Side chains at the interface of a nanobody and a DUF2750 protein

The target, a DUF2750 domain-containing protein from Bacteroidota: MIPTFTVPESLHYIVEHHKAFIEKVCAAELVYTLKNEEGYVSSACNLMEDDEGVPYDKMCFWSDKALAESCMVAEWQDCRVDMIPLSTFIESWCIGMSSEGLIAGTEASAEGIGFEIDPLELILELAAQLEHTGKSIQLEKFKDINELVQQIKDILS

The starting nanobody, numbered sequentially rather than by an antibody scheme: QVKLQESGGGLVQPGGSLRLSCASSVPLSSLLAMGWYRQAPGKQRELVAGIFNGGNTNYADSVKGRFTISRDDAKNTVFLQMNSLTTEDTAVYYCNALEIVRRRLYEYWGQGTQVTVSS

Backbone model:
């Protein structure tokens, strides 16, 4: 029973919350999500639709465990919070979501939507934040984060 | 990419009215939402009024009943009609627009226009 149409009072604040998500996730090198006994949960996008007018599906992520817990209501009331290392989030989750046509949602609240973003664009934002703060991140599937960024830019160009 | 140009600010006495305009360099129908924010000295920028592409509007509690946001798609312009102004409405007012391009949300700001309410 997921709300199919909810618009918060100000979309600017979801942009600000997303910026904070990027900063906090890169600092802590952890991302939170929700799962139940059947797997990780998803919902329909509130802001983004495909060419046929069908909302994309999204998976939701948080920089803060308490914020994720606040969304454990209605059909998500029996979920639990799971942690994802940032390197795994980038190489496995974002790449996997891209291959499946899924959108990443960040910092949703119990009463409204969060930010919605293409998972490859999300990798670019995370990489830019890591560079800005002088942090390096070790990847297993790619030589380094810069190689991954260049491949993504080639795909999105 | 989206450029926003505010106009209509100025000095007004308490109880007076002003109408702000924000011209967009792109059709309003291509934008997800537009809105007005304000920032008084020493305070954080706050929402005043928003309007979504579908026409739904919202307002800060402090301005409900006094301010009205509207749009003119033919002129690519959003307006803020401000009535019954008080000194607490003194601030720089900023136009804001949101756009979705290639499954990413982009935010744009105008340069701001000063509104001063003074007796």

The target site combined a helix bearing Leu11, His12, Val15 and Glu16, strand residues Ile103 and Phe115, loops around Leu47 and Tyr56, and the acidic Asp118 and Glu121. All structures and effects were computed by comparing predicted complexes, not measured. Each trial mutated the binder, starting from the best design so far, called the reference.

Trial 1 changed leucine 105 to glycine in CDR3, where the leucine packed on target Ile14 and Phe115. Against the reference, this was predicted to leave a far poorer binder. No reliable pose emerged, probably because glycine has no side chain to cover that hydrophobic patch.

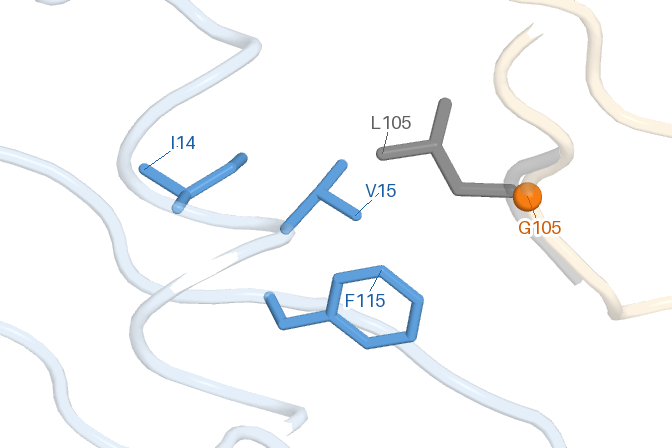
Leucine 105 to glycine on the reference pose near target Ile14 and Phe115, with old side chains gray, new ones orange and target residues blue. Each close-up shows one of several predicted models, with close polar atoms joined by dashes; only those that persist from model to model count as bonds in the text.

Trial 2 changed phenylalanine 52 to valine and arginine 103 to tyrosine. Phe52, in CDR2, touched target Val7 and Leu11. Arg103, in CDR3, lay against target Tyr56, Ile103 and Asp118, holding the last through a salt bridge and a backbone hydrogen bond. Predicted binding trailed the reference badly, with no dependable pose. Losing the charge may have mattered, but the mutations were not separated.

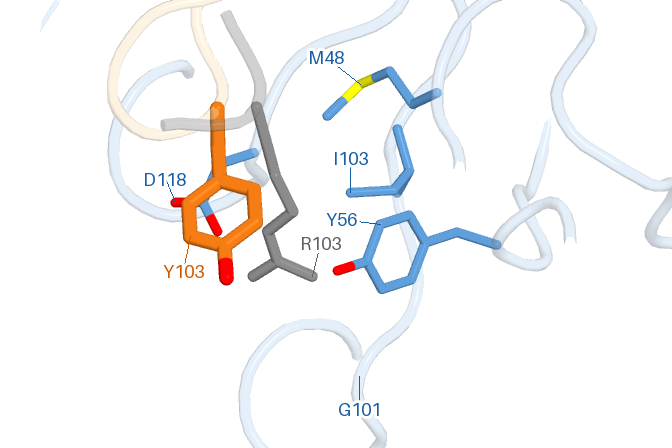
Arginine 103 to tyrosine near target Tyr56, Ile103 and Asp118.

Trial 3 changed leucine 105 to alanine and tyrosine 106 to glutamate. The leucine covered target Ile14 and Phe115, while the tyrosine only grazed Glu121. There was reason to expect much weaker binding. The placement was uncertain; alanine may have been too short, or glutamate repelled by target Glu121.

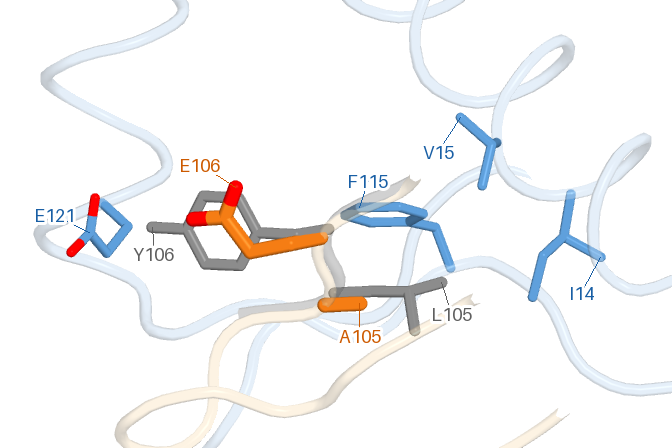
Leucine 105 to alanine and tyrosine 106 to glutamate on the reference pose, near target Phe115 and Glu121.

Trial 4 changed arginine 104 to glutamine. This CDR3 arginine rested on target Ile117 and Glu121 and formed a salt bridge with Glu125. Modeling suggested that the binder lost much of its affinity. No clear pose remained, implying that a neutral amide could not replace a positive charge beside these acids.

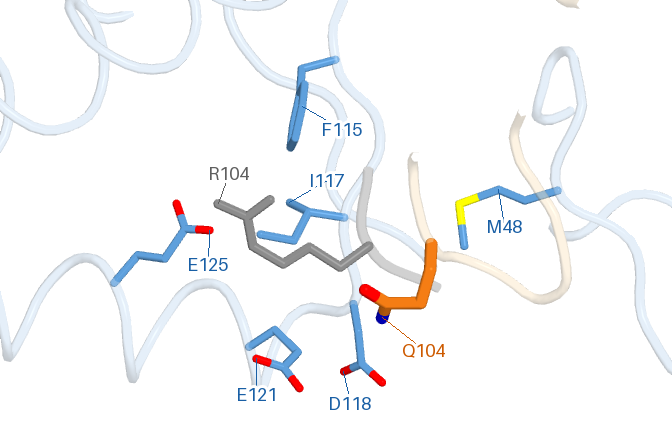
Arginine 104 to glutamine near target Glu121 and Glu125.

Trial 5 changed isoleucine 100 to valine and glutamate 107 to alanine, both in CDR3. Ile100 contacted target Leu47 and Met48; Glu107 hydrogen-bonded to His12 and touched Val15. The computed outcome was a large loss. The binder had no settled position, and either reduced packing or the missing hydrogen bond could have been responsible.

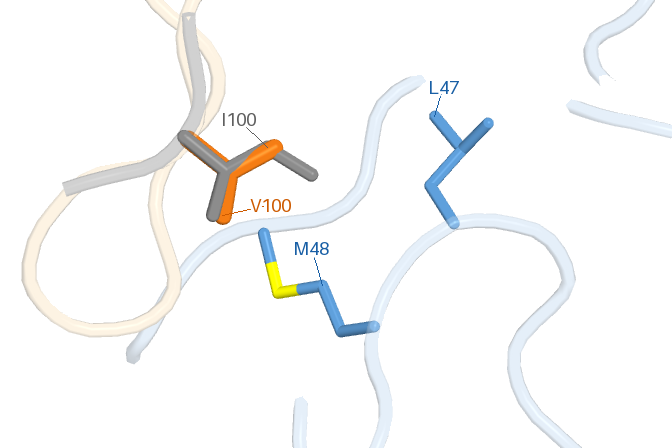
Isoleucine 100 to valine near target Leu47 and Met48.

Trial 6 changed arginine 102 to isoleucine and arginine 104 to tyrosine. The first brushed target Asp118, and the second paired with Glu125. Predicted engagement with the target faded sharply, leaving no trustworthy pose. Stripping positive charge from a loop facing acidic residues was a plausible cause.

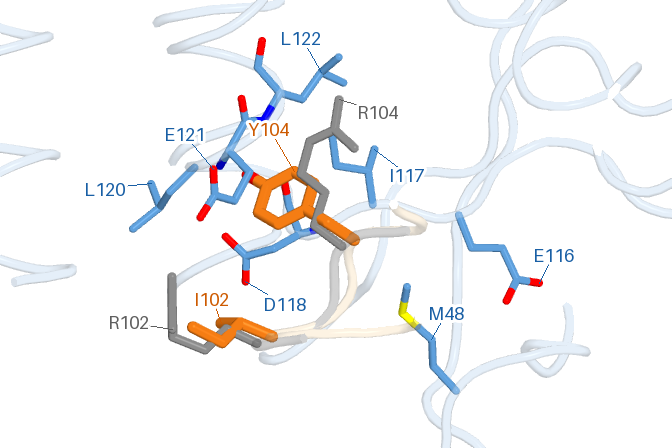
Arginine 102 to isoleucine and arginine 104 to tyrosine on the reference pose, near target Asp118 and Glu121.

Trial 7 changed arginine 103 to asparagine and leucine 105 to isoleucine, residues that met target Asp118 and Phe115, respectively. Against the reference, the pair was predicted to make a far poorer binder. Its pose was unresolved. Asparagine lacks arginine's reach and charge, and isoleucine branches closer to the backbone than leucine, so either could have hurt.

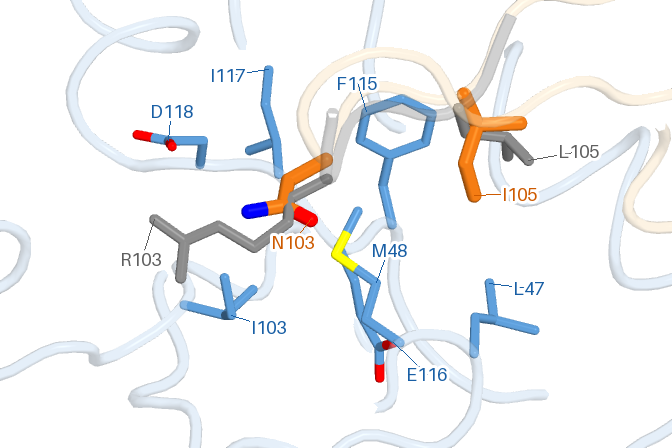
Arginine 103 to asparagine and leucine 105 to isoleucine near target Phe115 and Asp118.

Trial 8 changed leucine 105 to valine, again at the contact with target Ile14 and Phe115. Modeled binding fell far behind the reference, without a credible pose. Hydrophobicity alone was apparently insufficient, and the side chain probably also needed length.

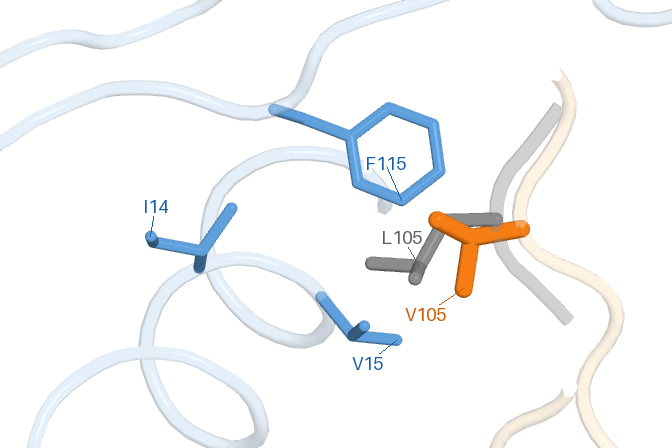
Leucine 105 to valine near target Ile14, Val15 and Phe115.

Trial 9 changed arginine 103 to leucine and tyrosine 106 to asparagine. The arginine paired with target Asp118, whereas the tyrosine hardly reached Glu121. Binding was expected to be much weaker, and no firm placement was found. The arginine's more extensive contacts made its removal the likelier cause, though this was not isolated.

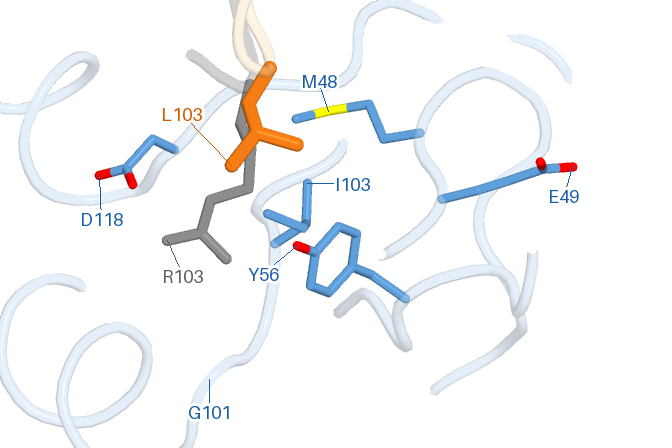
Arginine 103 to leucine near target Tyr56 and Asp118.

Trial 10 changed glycine 50 to aspartate and phenylalanine 52 to asparagine in CDR2. The glycine had no steady contact, and the phenylalanine lay on target Val7 and Leu11. Modeling suggested that the binder gained affinity, and this variant became the reference. Asp50 hydrogen-bonded to target Ser10 and His12, while Asn52 scarcely touched Leu11. The pose shifted: framework Tyr37 traded its hydrogen bond with target Ser10 for one with Glu16, and binder Leu47 moved onto target His12 and Tyr13. The new polar contacts may have outweighed the lost aromatic packing, but neither mutation could be credited alone.

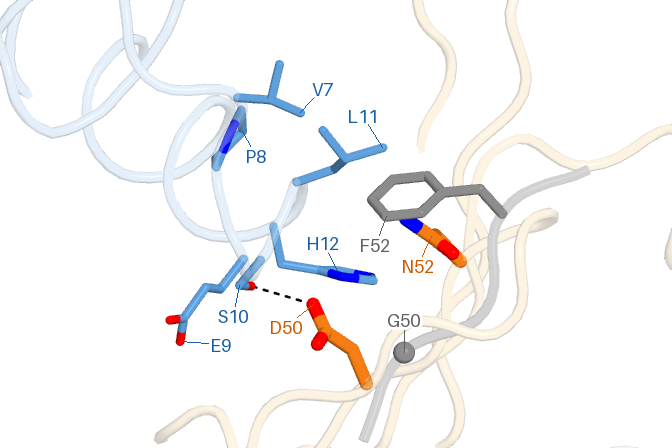
Glycine 50 to aspartate and phenylalanine 52 to asparagine near target Ser10, Leu11 and His12.

Trial 11 changed glycine 35 to tyrosine and arginine 103 to leucine. Gly35, in CDR1, just reached target His12. Arg103 kept its earlier partners and now also hydrogen-bonded to the backbone of target Gly101 and Leu102. The predicted outcome was a heavy loss, with no convincing pose. Leucine could not make those side-chain bonds, and tyrosine may have crowded the helix.

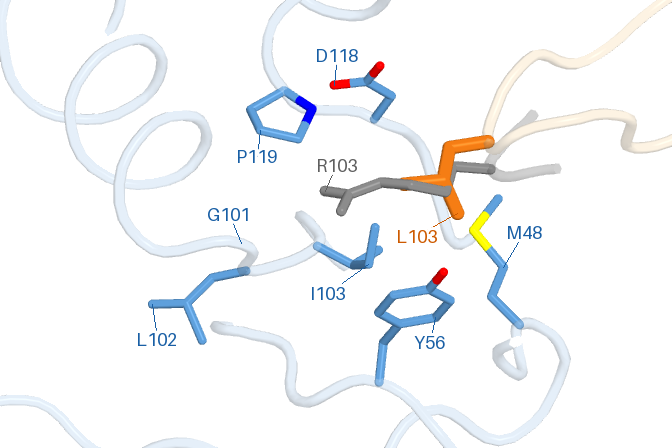
Arginine 103 to leucine near target Gly101, Leu102 and Asp118.

Trial 12 changed aspartate 50 to phenylalanine, replacing the hydrogen-bond partner of target Ser10 and His12. Computed engagement dropped steeply. In a shifted pose, the ring only skimmed target Glu9 and Leu11, and binder Tyr37 returned from Glu16 to Ser10. This position seemed to suit a small polar group better than a bulky hydrophobic one.

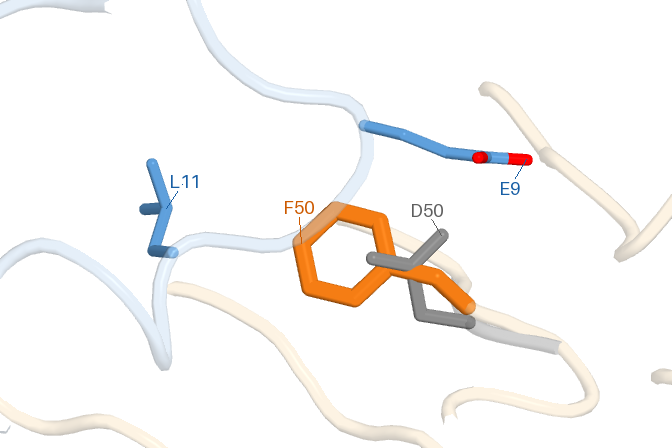
Aspartate 50 to phenylalanine near target Glu9 and Leu11, with the old binder laid onto the new pose.

Trial 13 changed aspartate 50 to leucine and isoleucine 100 to tyrosine. The former bonded to target Ser10 and His12, and the latter packed on Leu47 and Met48. Against the reference, the prediction was a much poorer binder, with no assured pose. Leucine's inability to form those hydrogen bonds might have sufficed, leaving the tyrosine's effect unknown.

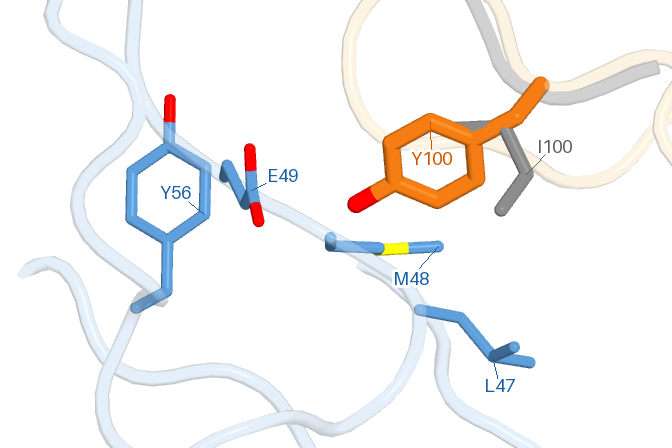
Isoleucine 100 to tyrosine on the reference pose, near target Leu47 and Met48.

Trial 14 changed methionine 34 to glutamine and glycine 35 to tyrosine, CDR1 residues with only marginal contact to target His12. Predicted binding lagged far behind the reference. Gln34 found no steady partner, Tyr35 packed on target Ser10, and the pose shifted, breaking binder Tyr37's bond to Glu16. The ring may have displaced the helix, or glutamine may have unsettled the nanobody's core.

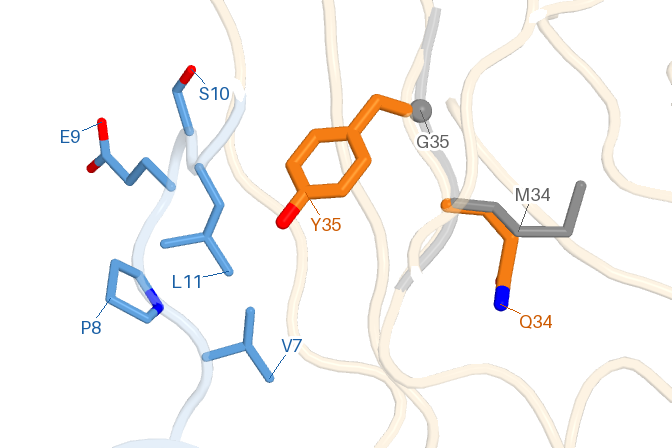
Methionine 34 to glutamine and glycine 35 to tyrosine near target Ser10, with the old binder laid onto the new pose.

Trial 15 changed leucine 105 to phenylalanine, where the leucine now rested on target Phe115. There was reason to expect stronger binding, and the mutation was carried forward. Phe105 reached both Val15 and Phe115 of the target. Binder Ala33 gained contact with Leu11, and Asp50 bonded to the His12 backbone, although Arg103 lost its backbone bond with Asp118. The larger ring probably filled a patch that smaller side chains left exposed.

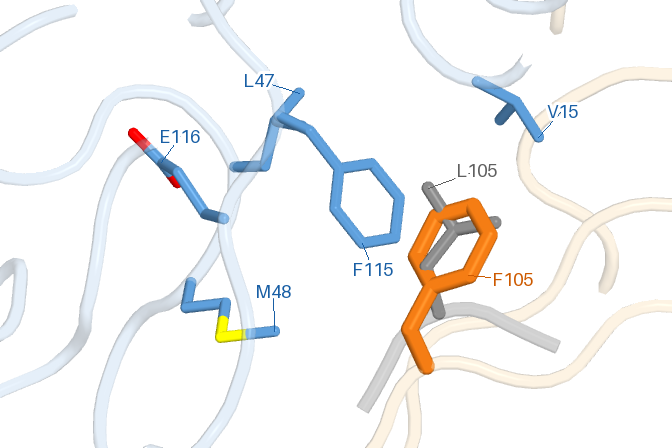
Leucine 105 to phenylalanine near target Val15 and Phe115.

Trial 16 changed leucine 32 to glutamate and arginine 104 to lysine. Leu32, in CDR1, touched target Leu11, and Arg104 now formed its salt bridge with Glu121. Modeling suggested a rise in affinity, making this the reference. Glu32 still touched Leu11, Lys104 kept the salt bridge, and binder Arg102 reached target Asp51, while Asp50 lost its hydrogen bonds to His12. The retained charge probably made lysine acceptable, but the contacts did not clearly explain the gain.

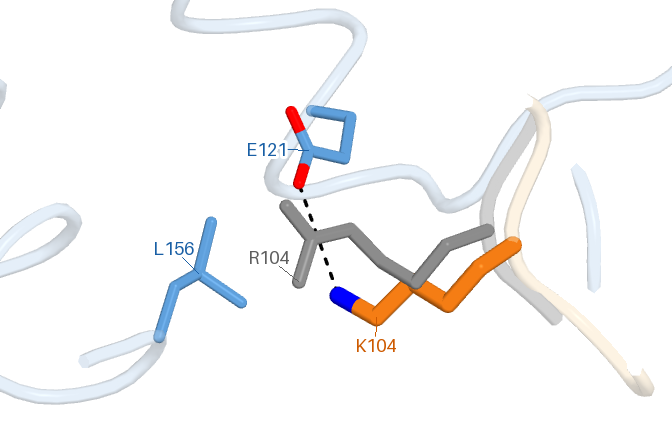
Arginine 104 to lysine near target Glu121 and Leu156.

Trial 17 changed arginine 103 to methionine. The arginine packed on target Tyr56 and Ile103, bonded to the Gly101 and Leu102 backbone, and paired with Asp118. The computed outcome was a large loss. Methionine kept only the Tyr56 contact, and binder Asp50's restored bond to His12 did not compensate. Length was apparently inadequate without arginine's charged, hydrogen-bonding tip.

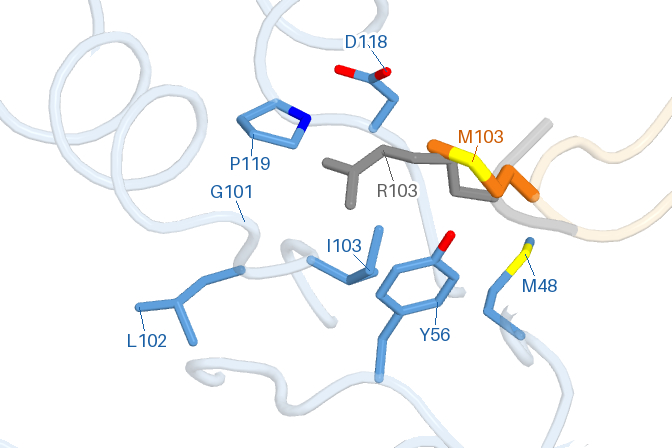
Arginine 103 to methionine near target Tyr56, Gly101, Leu102 and Asp118.

The best design came from trial 16. It carried Glu32, Asp50, Asn52, Lys104 and Phe105, had a confidently modeled interface, and was predicted to bind far better than the start.

Its sequence: QVKLQESGGGLVQPGGSLRLSCASSVPLSSLEAMGWYRQAPGKQRELVADINNGGNTNYADSVKGRFTISRDDAKNTVFLQMNSLTTEDTAVYYCNALEIVRRKFYEYWGQGTQVTVSS

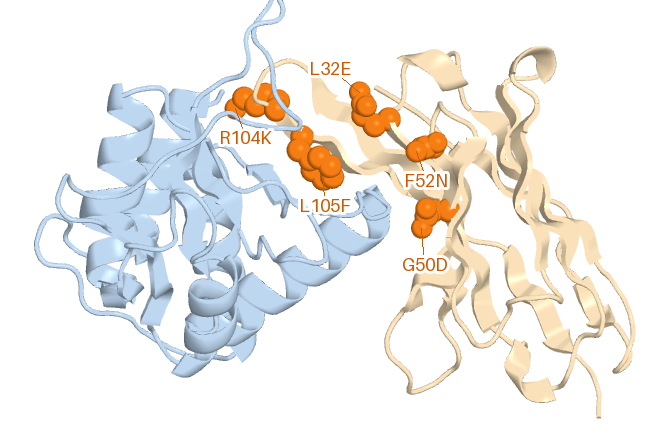
The final complex, with the target pale blue, the binder pale orange and the changed side chains as orange spheres.

The predictions favored a CDR3 combining positive charge with hydrophobic bulk: arginine at 103 for target Asp118 and the nearby backbone, lysine or arginine at 104 for Glu121, and phenylalanine at 105 for Val15 and Phe115. Along the target helix, they favored aspartate at binder position 50 beside Ser10 and His12, introduced together with Asn52. Supporting contacts, none tested alone, joined binder Tyr37 to target Glu16, Leu98 to the helix, Ile100 to Leu47, Arg102 to Asp51 and Glu107 to Lys19. The predictions argued against neutral residues at 103 or 104, side chains smaller than leucine at 105, bulky hydrophobic groups at 50 and, less certainly, tyrosine at 35.